Designing a minibinder against 2-isopropylmalate synthase

The binder covers a patch of 2-isopropylmalate synthase from Betaproteobacteria where an exposed strand edge runs beside a short loop and the largely nonpolar ends of two helices. All structures and outcomes here are computed predictions, and none has been checked by experiment.

The target sequence is: MNAEGAEHQDNQFQFISLAQQSETGERPHASVVFSNAGREIKASSDGNGPVDASFKAIESEVKSGAEMVLYSVNAISGSTESQGEVTVRLQRSGRVVNGVGADPDIVVASAKAYLSALNKLHSNQEVVAAQG

The starting binder, 72 residues long, is: MIKVKKKELSEFDLMFLLVRYLMFSQGAKNIKVVFNKKEGYFEVEIDGKKYKYTTKELIEFLIKKGLISIEN

This is the structural model for those sequences.
Amino acid sequence: MNAEGAEHQDNQFQFISLAQQSETGERPHASVVFSNAGREIKASSDGNGPVDASFKAIESEVKSGAEMVLYSVNAISGSTESQGEVTVRLQRSGRVVNGVGADPDIVVASAKAYLSALNKLHSNQEVVAAQG
Amino acid sequence: MIKVKKKELSEFDLMFLLVRYLMFSQGAKNIKVVFNKKEGYFEVEIDGKKYKYTTKELIEFLIKKGLISIEN
């Protein structure tokens, strides 16, 4: 049991898979598959690099309107595998949230972190609206 | 090798390329990189040693290492 046992709504967006394509003379392209409340979404975009393309792909479908204000990579290399942990900090309407994702592939870890941050923005919407 | 136009590679991908280079080409075991968007610099920690790079410095480093090239 994780300390996040009360976070069912925090899993609205769940990562499924990522494919990236980088050919000589072509724009980097990413295809990200994720679920939105159990519904599979296939998102794709070009970008200024595979990480950027992945973020744009996700945002093109979610349309959160959030701004990324921090991007952090923590990578550990082991004898048989390496692990990357990515933190994405998103800001929207003065609210700031962090998402975390981990994967041996930093592009995948980044997509996971972005979706994690979007989950936090989604679950925190109710708090902001209740002010008014 | 990633070829980019004069339009800049994203800061995310500069960090991605730097981390991959440090792990696979330099044998670094623990890497932390943070981009501070407000200040416009990258904070890099490599096996406990801390460094700071501007975006320009990081781009120049990656070009020098042959990880990116700029097309006119």
């Amino acid at each position: 049991m994780n300390a996040e046992g009360a976070e069912h709504q925090d899993n609205q967006f769940q990562f499924i898979s990522l494919a990236q394509q980088s050919e000589t003379g072509e724009r980097p392209h990413a295809s990200v598959v994720f679920s939105n409340a159990g519904r599979e979404i296939k998102a794709s975009s070009d970008g200024n690099g595979p990480v950027d393309a992945s973020f744009k792909a996700i945002e093109s479908e979610v349309k959160s309107g959030a701004e990324m204000v921090l991007y952090s990579v923590n990578a550990i290399s082991g004898s048989t595998e390496s692990q990357g942990e990515v933190t994405v900090r998103l800001q929207r309407s003065g609210r700031v949230v962090n998402g975390v994702g981990a994967d041996p592939d930093i592009v995948v870890a980044s997509a996971k972190a972005y979706l994690s941050a979007l989950n936090k923005l989604h679950s925190n919407q109710e708090v902001v609206a209740a002010q008014g | 090798m990633i070829k980019v136009k004069k339009k800049e590679l994203s800061e995310f991908d500069l960090m991605f390329l730097l981390v991959r280079y440090l792990m696979f080409s330099q044998g670094a075991k623990n890497i932390k990189v943070v981009f501070n968007k407000k200040e416009g610099y990258f904070e890099v920690e490599i096996d406990g040693k801390k460094y700071k790079y501007t975006t320009k410095e990081l781009i120049e480093f990656l070009i020098k290492k042959g990880l990116i090239s700029i097309e006119n």

The binder's second strand pairs with target Y71, V73 and A75, while its first helix lays F12, M15, F16 and V19 across the adjoining surface. Binder D13 hydrogen-bonds to the backbone of target V51 and D52, near the start of a helix. Each trial mutates the baseline, the best design so far.

1. What does L9A/D13E do, shortening a loop residue and lengthening the helix's aspartate? It gives a predicted loss. Glutamate keeps the hydrogen bonds to target V51 and D52, but alanine gives up a light touch on target N48 and G49, and binder S10 loses its backbone bond to N48. Either mutation could be unsettling the binder's loop.

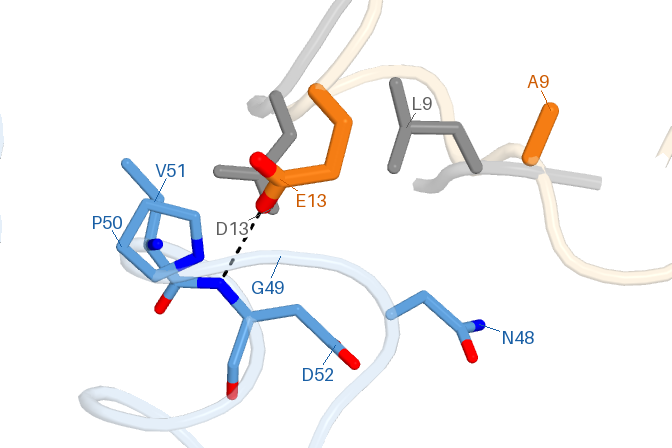
L9A/D13E beside target N48 to D52, with old side chains gray, new ones orange and target residues blue. Throughout, dashed lines are the polar contacts of just the one model drawn; a bond that most other predictions lack is treated as absent in the text.

2. How does E8L/D13Y fare, with leucine in the loop and a ring at position 13? The predicted loss is large. The binder has no reliable placement, so its contacts cannot be read. Tyrosine plausibly fits poorly where aspartate nestles against target G49, P50 and V51, although both mutations may contribute.

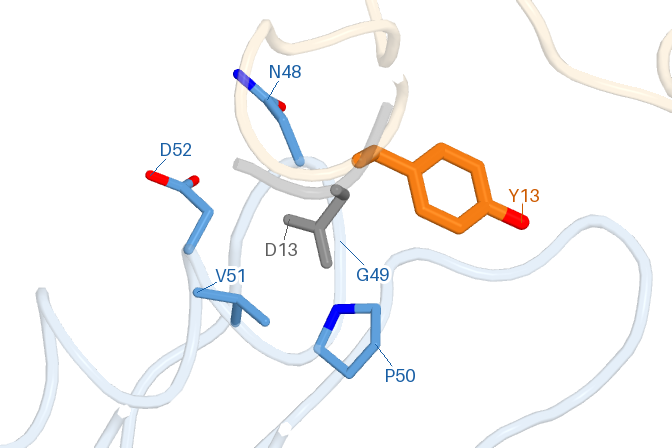
D13Y with target N48 to D52.

3. What follows from M23Q/K37V, in the helix and the loop beyond the pairing strand? A predicted gain follows, and both mutations enter the baseline. Position 37 trades a salt bridge with target E67 for packing against target M68 and V69 and a backbone hydrogen bond to V69. Q23 only grazes target S77 and S82, where methionine rests more fully. Longer strand pairing may explain the gain, but neither mutation is tested alone.

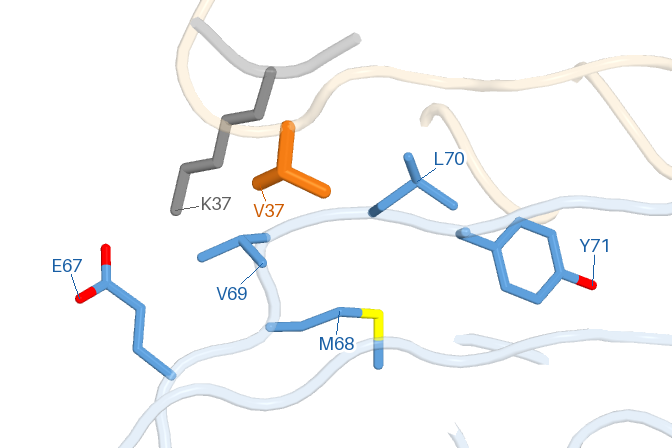
K37V with target E67 to Y71.

4. What if D13A/F16L shrinks two helix side chains? The prediction is about level, and the baseline stays. Alanine gives up the hydrogen bonds to target V51 and D52, and leucine reaches target I106 but no longer V107. The contacts do not explain why this costs so little.

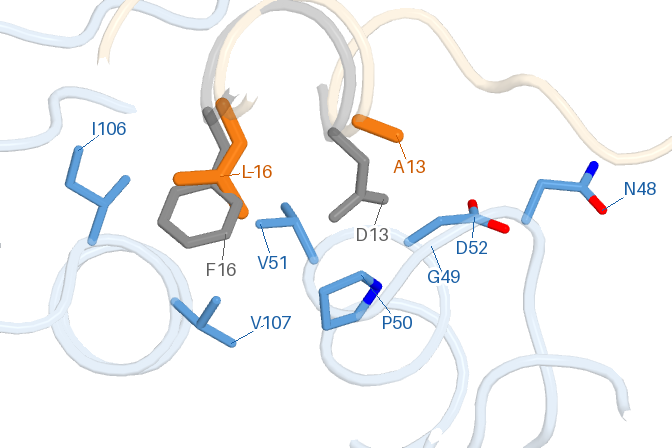
D13A/F16L with target N48 to D52, I106 and V107.

5. Does E8L/L9M, in the loop before the helix, make a difference? No appreciable change is predicted, and neither mutation is kept. The original residues only brush the target loop; afterward L8 has no lasting contact and M9 skims target N48. Tolerance of E8L here points toward D13Y as the trouble in trial 2.

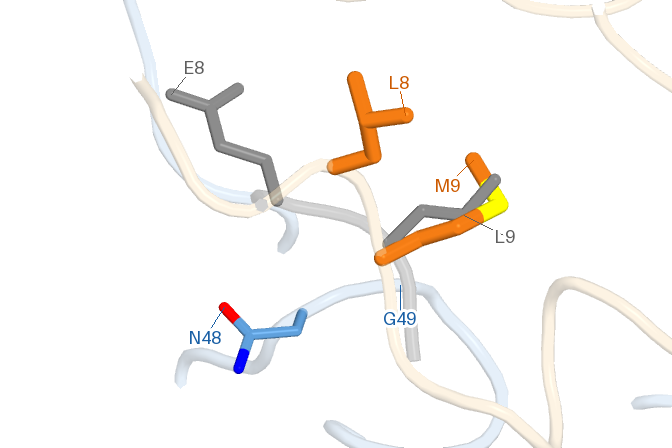
E8L/L9M with target N48 and G49.

6. What happens when F16G/V37Y removes one ring and adds another? The result is a predicted loss. Y37 preserves valine's contacts with target M68 and V69, whereas G16 no longer reaches target I106 and V107. Glycine is the likelier cause, since it uncovers a nonpolar patch and tends to destabilize helices.

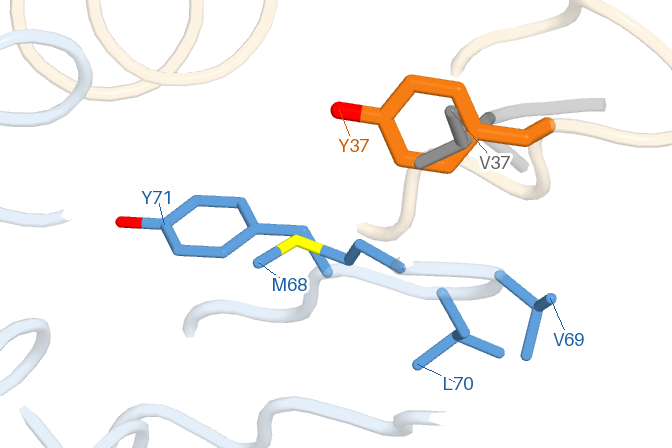
V37Y with target M68 to Y71.

7. Where does D13G/I31V, trimming both helix and strand, lead? It leads to a predicted loss. V31 retains the backbone bond to target A75, but G13 loses hold of target G49 through D52, and binder S10 loses its backbone bond to target N48. Since alanine is tolerated in trial 4, glycine's flexibility may matter beyond the missing carboxylate.

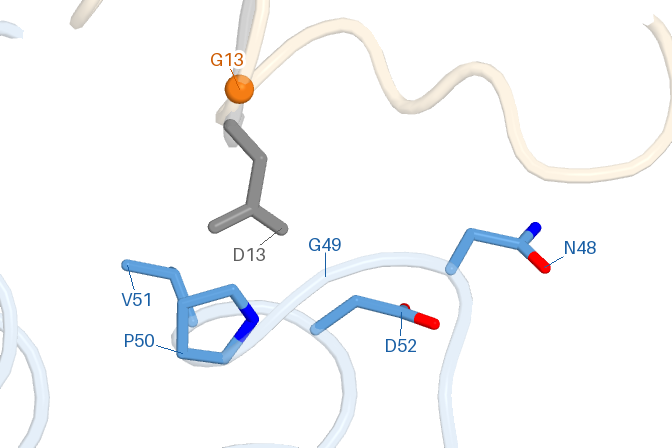
D13G with target N48 to D52.

8. And S10P/D13E, which puts proline just before the helix? This brings a large predicted loss. E13 still bonds to the target backbone, and P10 still lies against target N48 and D52, but serine's hydrogen bonds to N48 disappear. Proline has neither a backbone NH nor a hydroxyl, which may explain why this pair fares worse than the earlier one containing D13E.

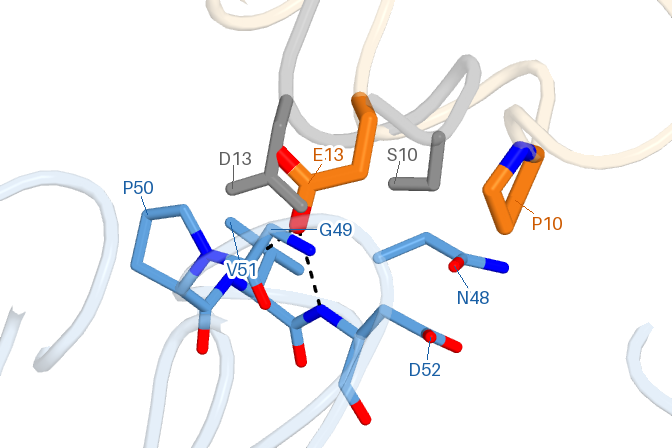
S10P/D13E with target N48 to D52.

9. How does the design respond to M15R/V37L? It suffers a large predicted loss, with no dependable bound arrangement. In the baseline, M15 lies along target Y71, S72 and V73, and V37 meets target M68 and V69. Placing arginine's charge against that mostly nonpolar strand seems more disruptive than enlarging valine to leucine, though this remains an inference.

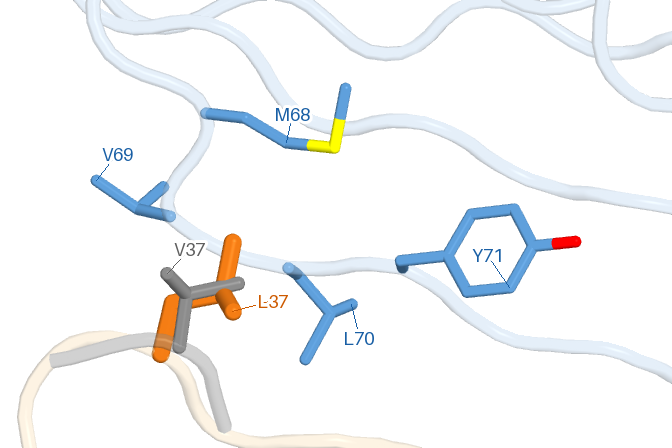
V37L with target M68 to Y71.

10. What about aromatic rings in helix and strand, through M15F/I31Y? They produce a predicted loss. F15 keeps methionine's partners and Y31 adds packing against target A75, but binder F12 loses touch with target D52 and binder V33 loses a hydrogen bond to target S72. Extra bulk may shift the fit, though the mixed contact changes offer no clear cause.

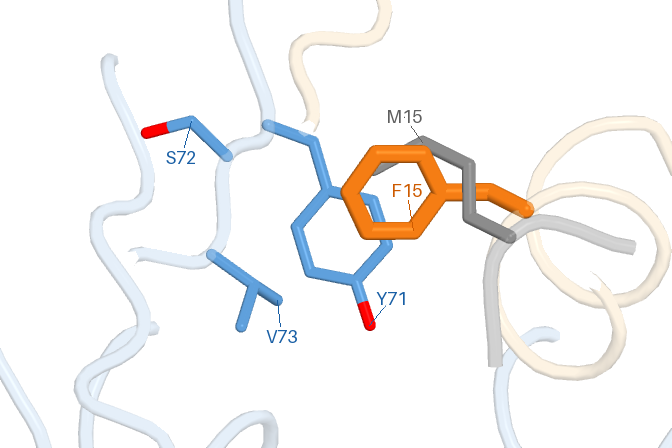
M15F with target Y71, S72 and V73.

11. What comes of E8V/M15A, with valine in the loop and alanine in the helix? A gain is predicted, and this becomes the baseline. Where glutamate merely brushes target N48, V8 settles against it and adds a hydrogen bond through its backbone. A15 retains only target Y71 among methionine's partners. A better-seated loop, less crowding at the strand, or both could be responsible.

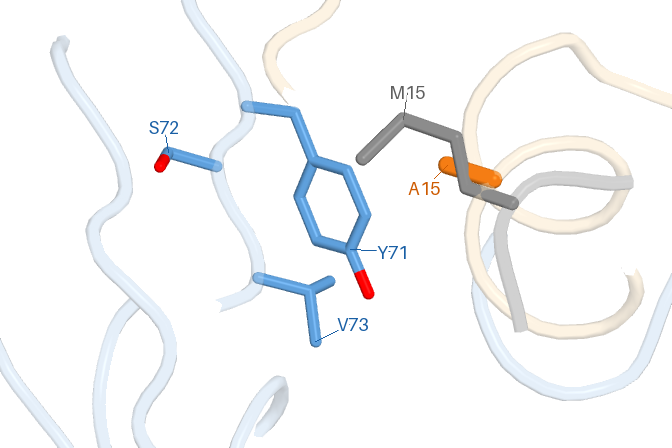
M15A with target Y71, S72 and V73.

12. What do the two hydroxyls of D13S/V34T bring? They bring a predicted loss. T34 keeps valine's packing and adds a hydrogen bond to target S72, but S13 makes no stable contact, and binder S10 again loses its backbone bond to target N48. The loosening around that loop seems to outweigh the new bond.

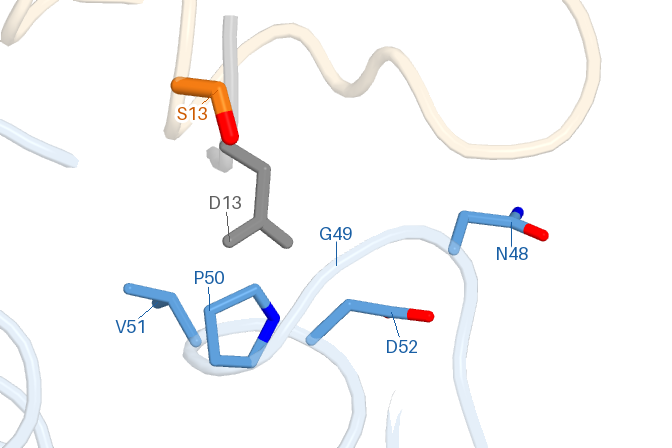
D13S with target N48 to D52.

13. Does R20M/I31V, removing a helix charge and trimming the strand, shift the balance? The prediction hardly moves, so the baseline stands. M20 lightly touches target I106, where arginine has no lasting contact, and V31 keeps the backbone bond to target A75. This tolerance of I31V suggests that D13G drives the loss in trial 7.

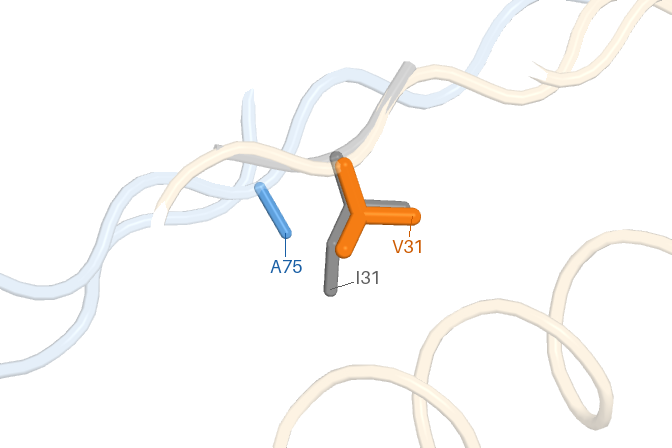
I31V with target A75.

14. What if V8E/D13S restores the loop's glutamate alongside serine at position 13? A large loss is predicted. E8 leaves target N48 for target S22 and P28, S13 lacks aspartate's hydrogen bonds, and binder F16 and V19 lose target V107 and I106, respectively. The drop exceeds that in trial 12, consistent with V8 helping to hold the loop.

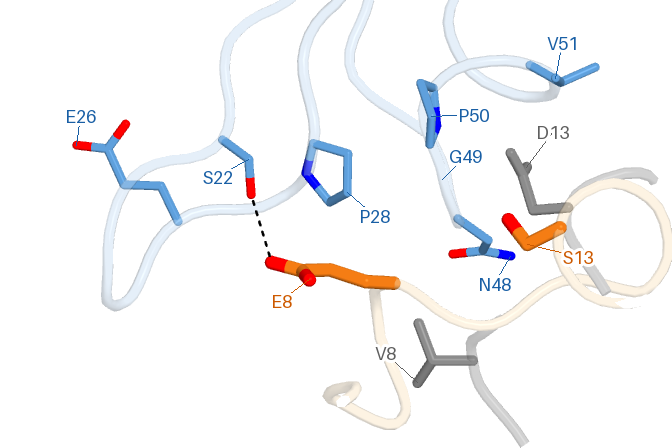
V8E/D13S with target S22, E26, P28 and N48 to V51.

15. How does K32H/V37K compare, adding a strand histidine and returning lysine to position 37? It is a predicted tie and is not carried forward. H32 turns light contacts into a hydrogen bond with target S72 and packing against target N74. K37 regains the salt bridge to target E67 while keeping the backbone bond to target V69, so that bond does not require valine.

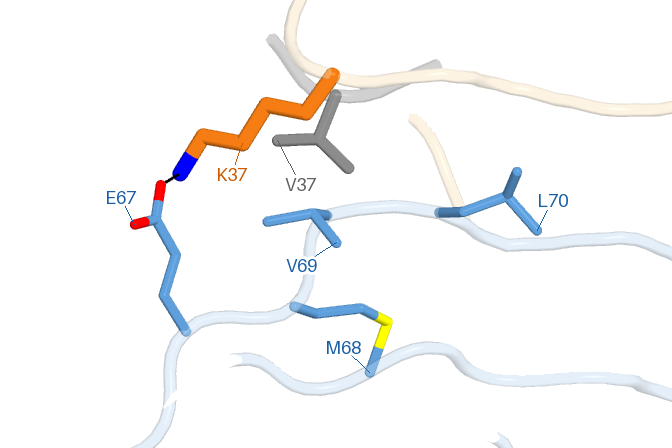
V37K with target E67 to L70.

16. What is the effect of two histidines, F12H/K32H? Neither gain nor loss is predicted, and the baseline remains. H12 occupies phenylalanine's site among target V51, F55, M68 and Y71 and adds a hydrogen bond to target D52, which may offset its greater polarity. H32, like lysine, only skims the target strand here.

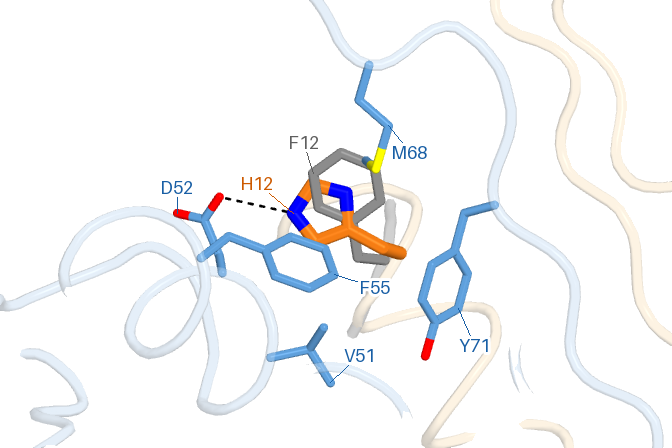
F12H with target V51, D52, F55, M68 and Y71.

17. What changes with F16Y/N36I, adding a hydroxyl in the helix and a nonpolar group in the strand? The prediction is essentially unchanged, and the pair is left out. Y16 covers target V51, I106 and V107 just as phenylalanine does, while I36, like asparagine, scarcely reaches target V69.

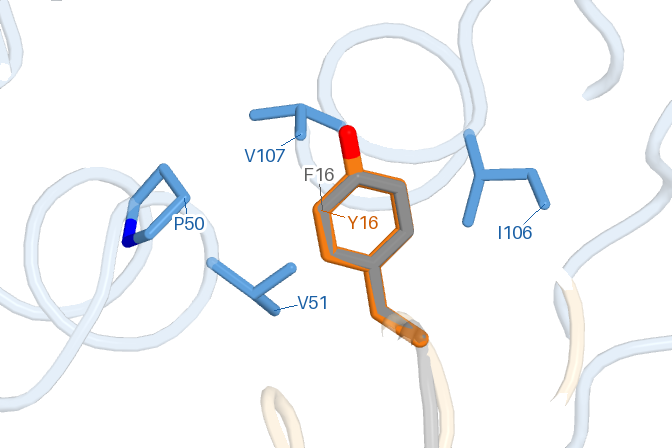
F16Y with target P50, V51, I106 and V107.

The best design is the one from trial 11, carrying E8V/M15A/M23Q/K37V. It shows a large predicted gain over the start, and its interface is modelled with confidence.

Its sequence is: MIKVKKKVLSEFDLAFLLVRYLQFSQGAKNIKVVFNVKEGYFEVEIDGKKYKYTTKELIEFLIKKGLISIEN

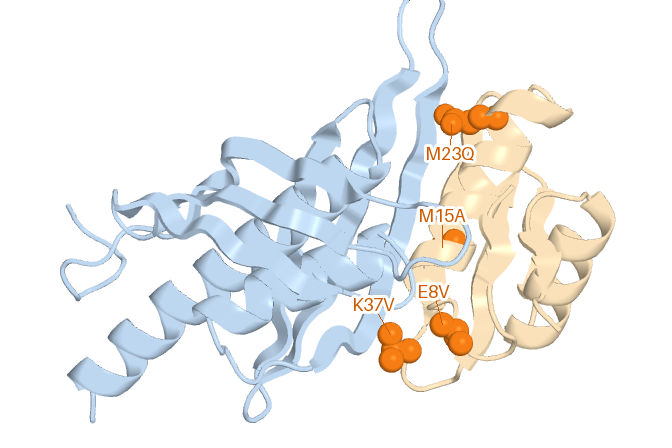
The whole final complex, with the target pale blue, the binder pale orange and side chains that differ from the start as orange spheres.

What, then, does this target want? The predictions favor backbone pairing along its exposed strand, from target V69 to S77. Binder positions 29, 31, 33, 35 and 37 supply those bonds, with some freedom of side chain: isoleucine or valine at 31, valine or lysine at 37. On the binder helix, they favor a ring at 12, a substantial hydrophobic or aromatic residue at 16, and alanine at 15 when paired with valine at 8. Binder V19, never varied, lies against target V73 and I106.

Around target N48 to D52, the predictions favor binder V8, S10 and D13, whose carboxylate suits the exposed backbone at a helix start. Every replacement of D13 except alanine accompanies a predicted loss. Proline at 10, arginine or phenylalanine at 15, and glycine at 16 also look best avoided, although each is seen only alongside another mutation.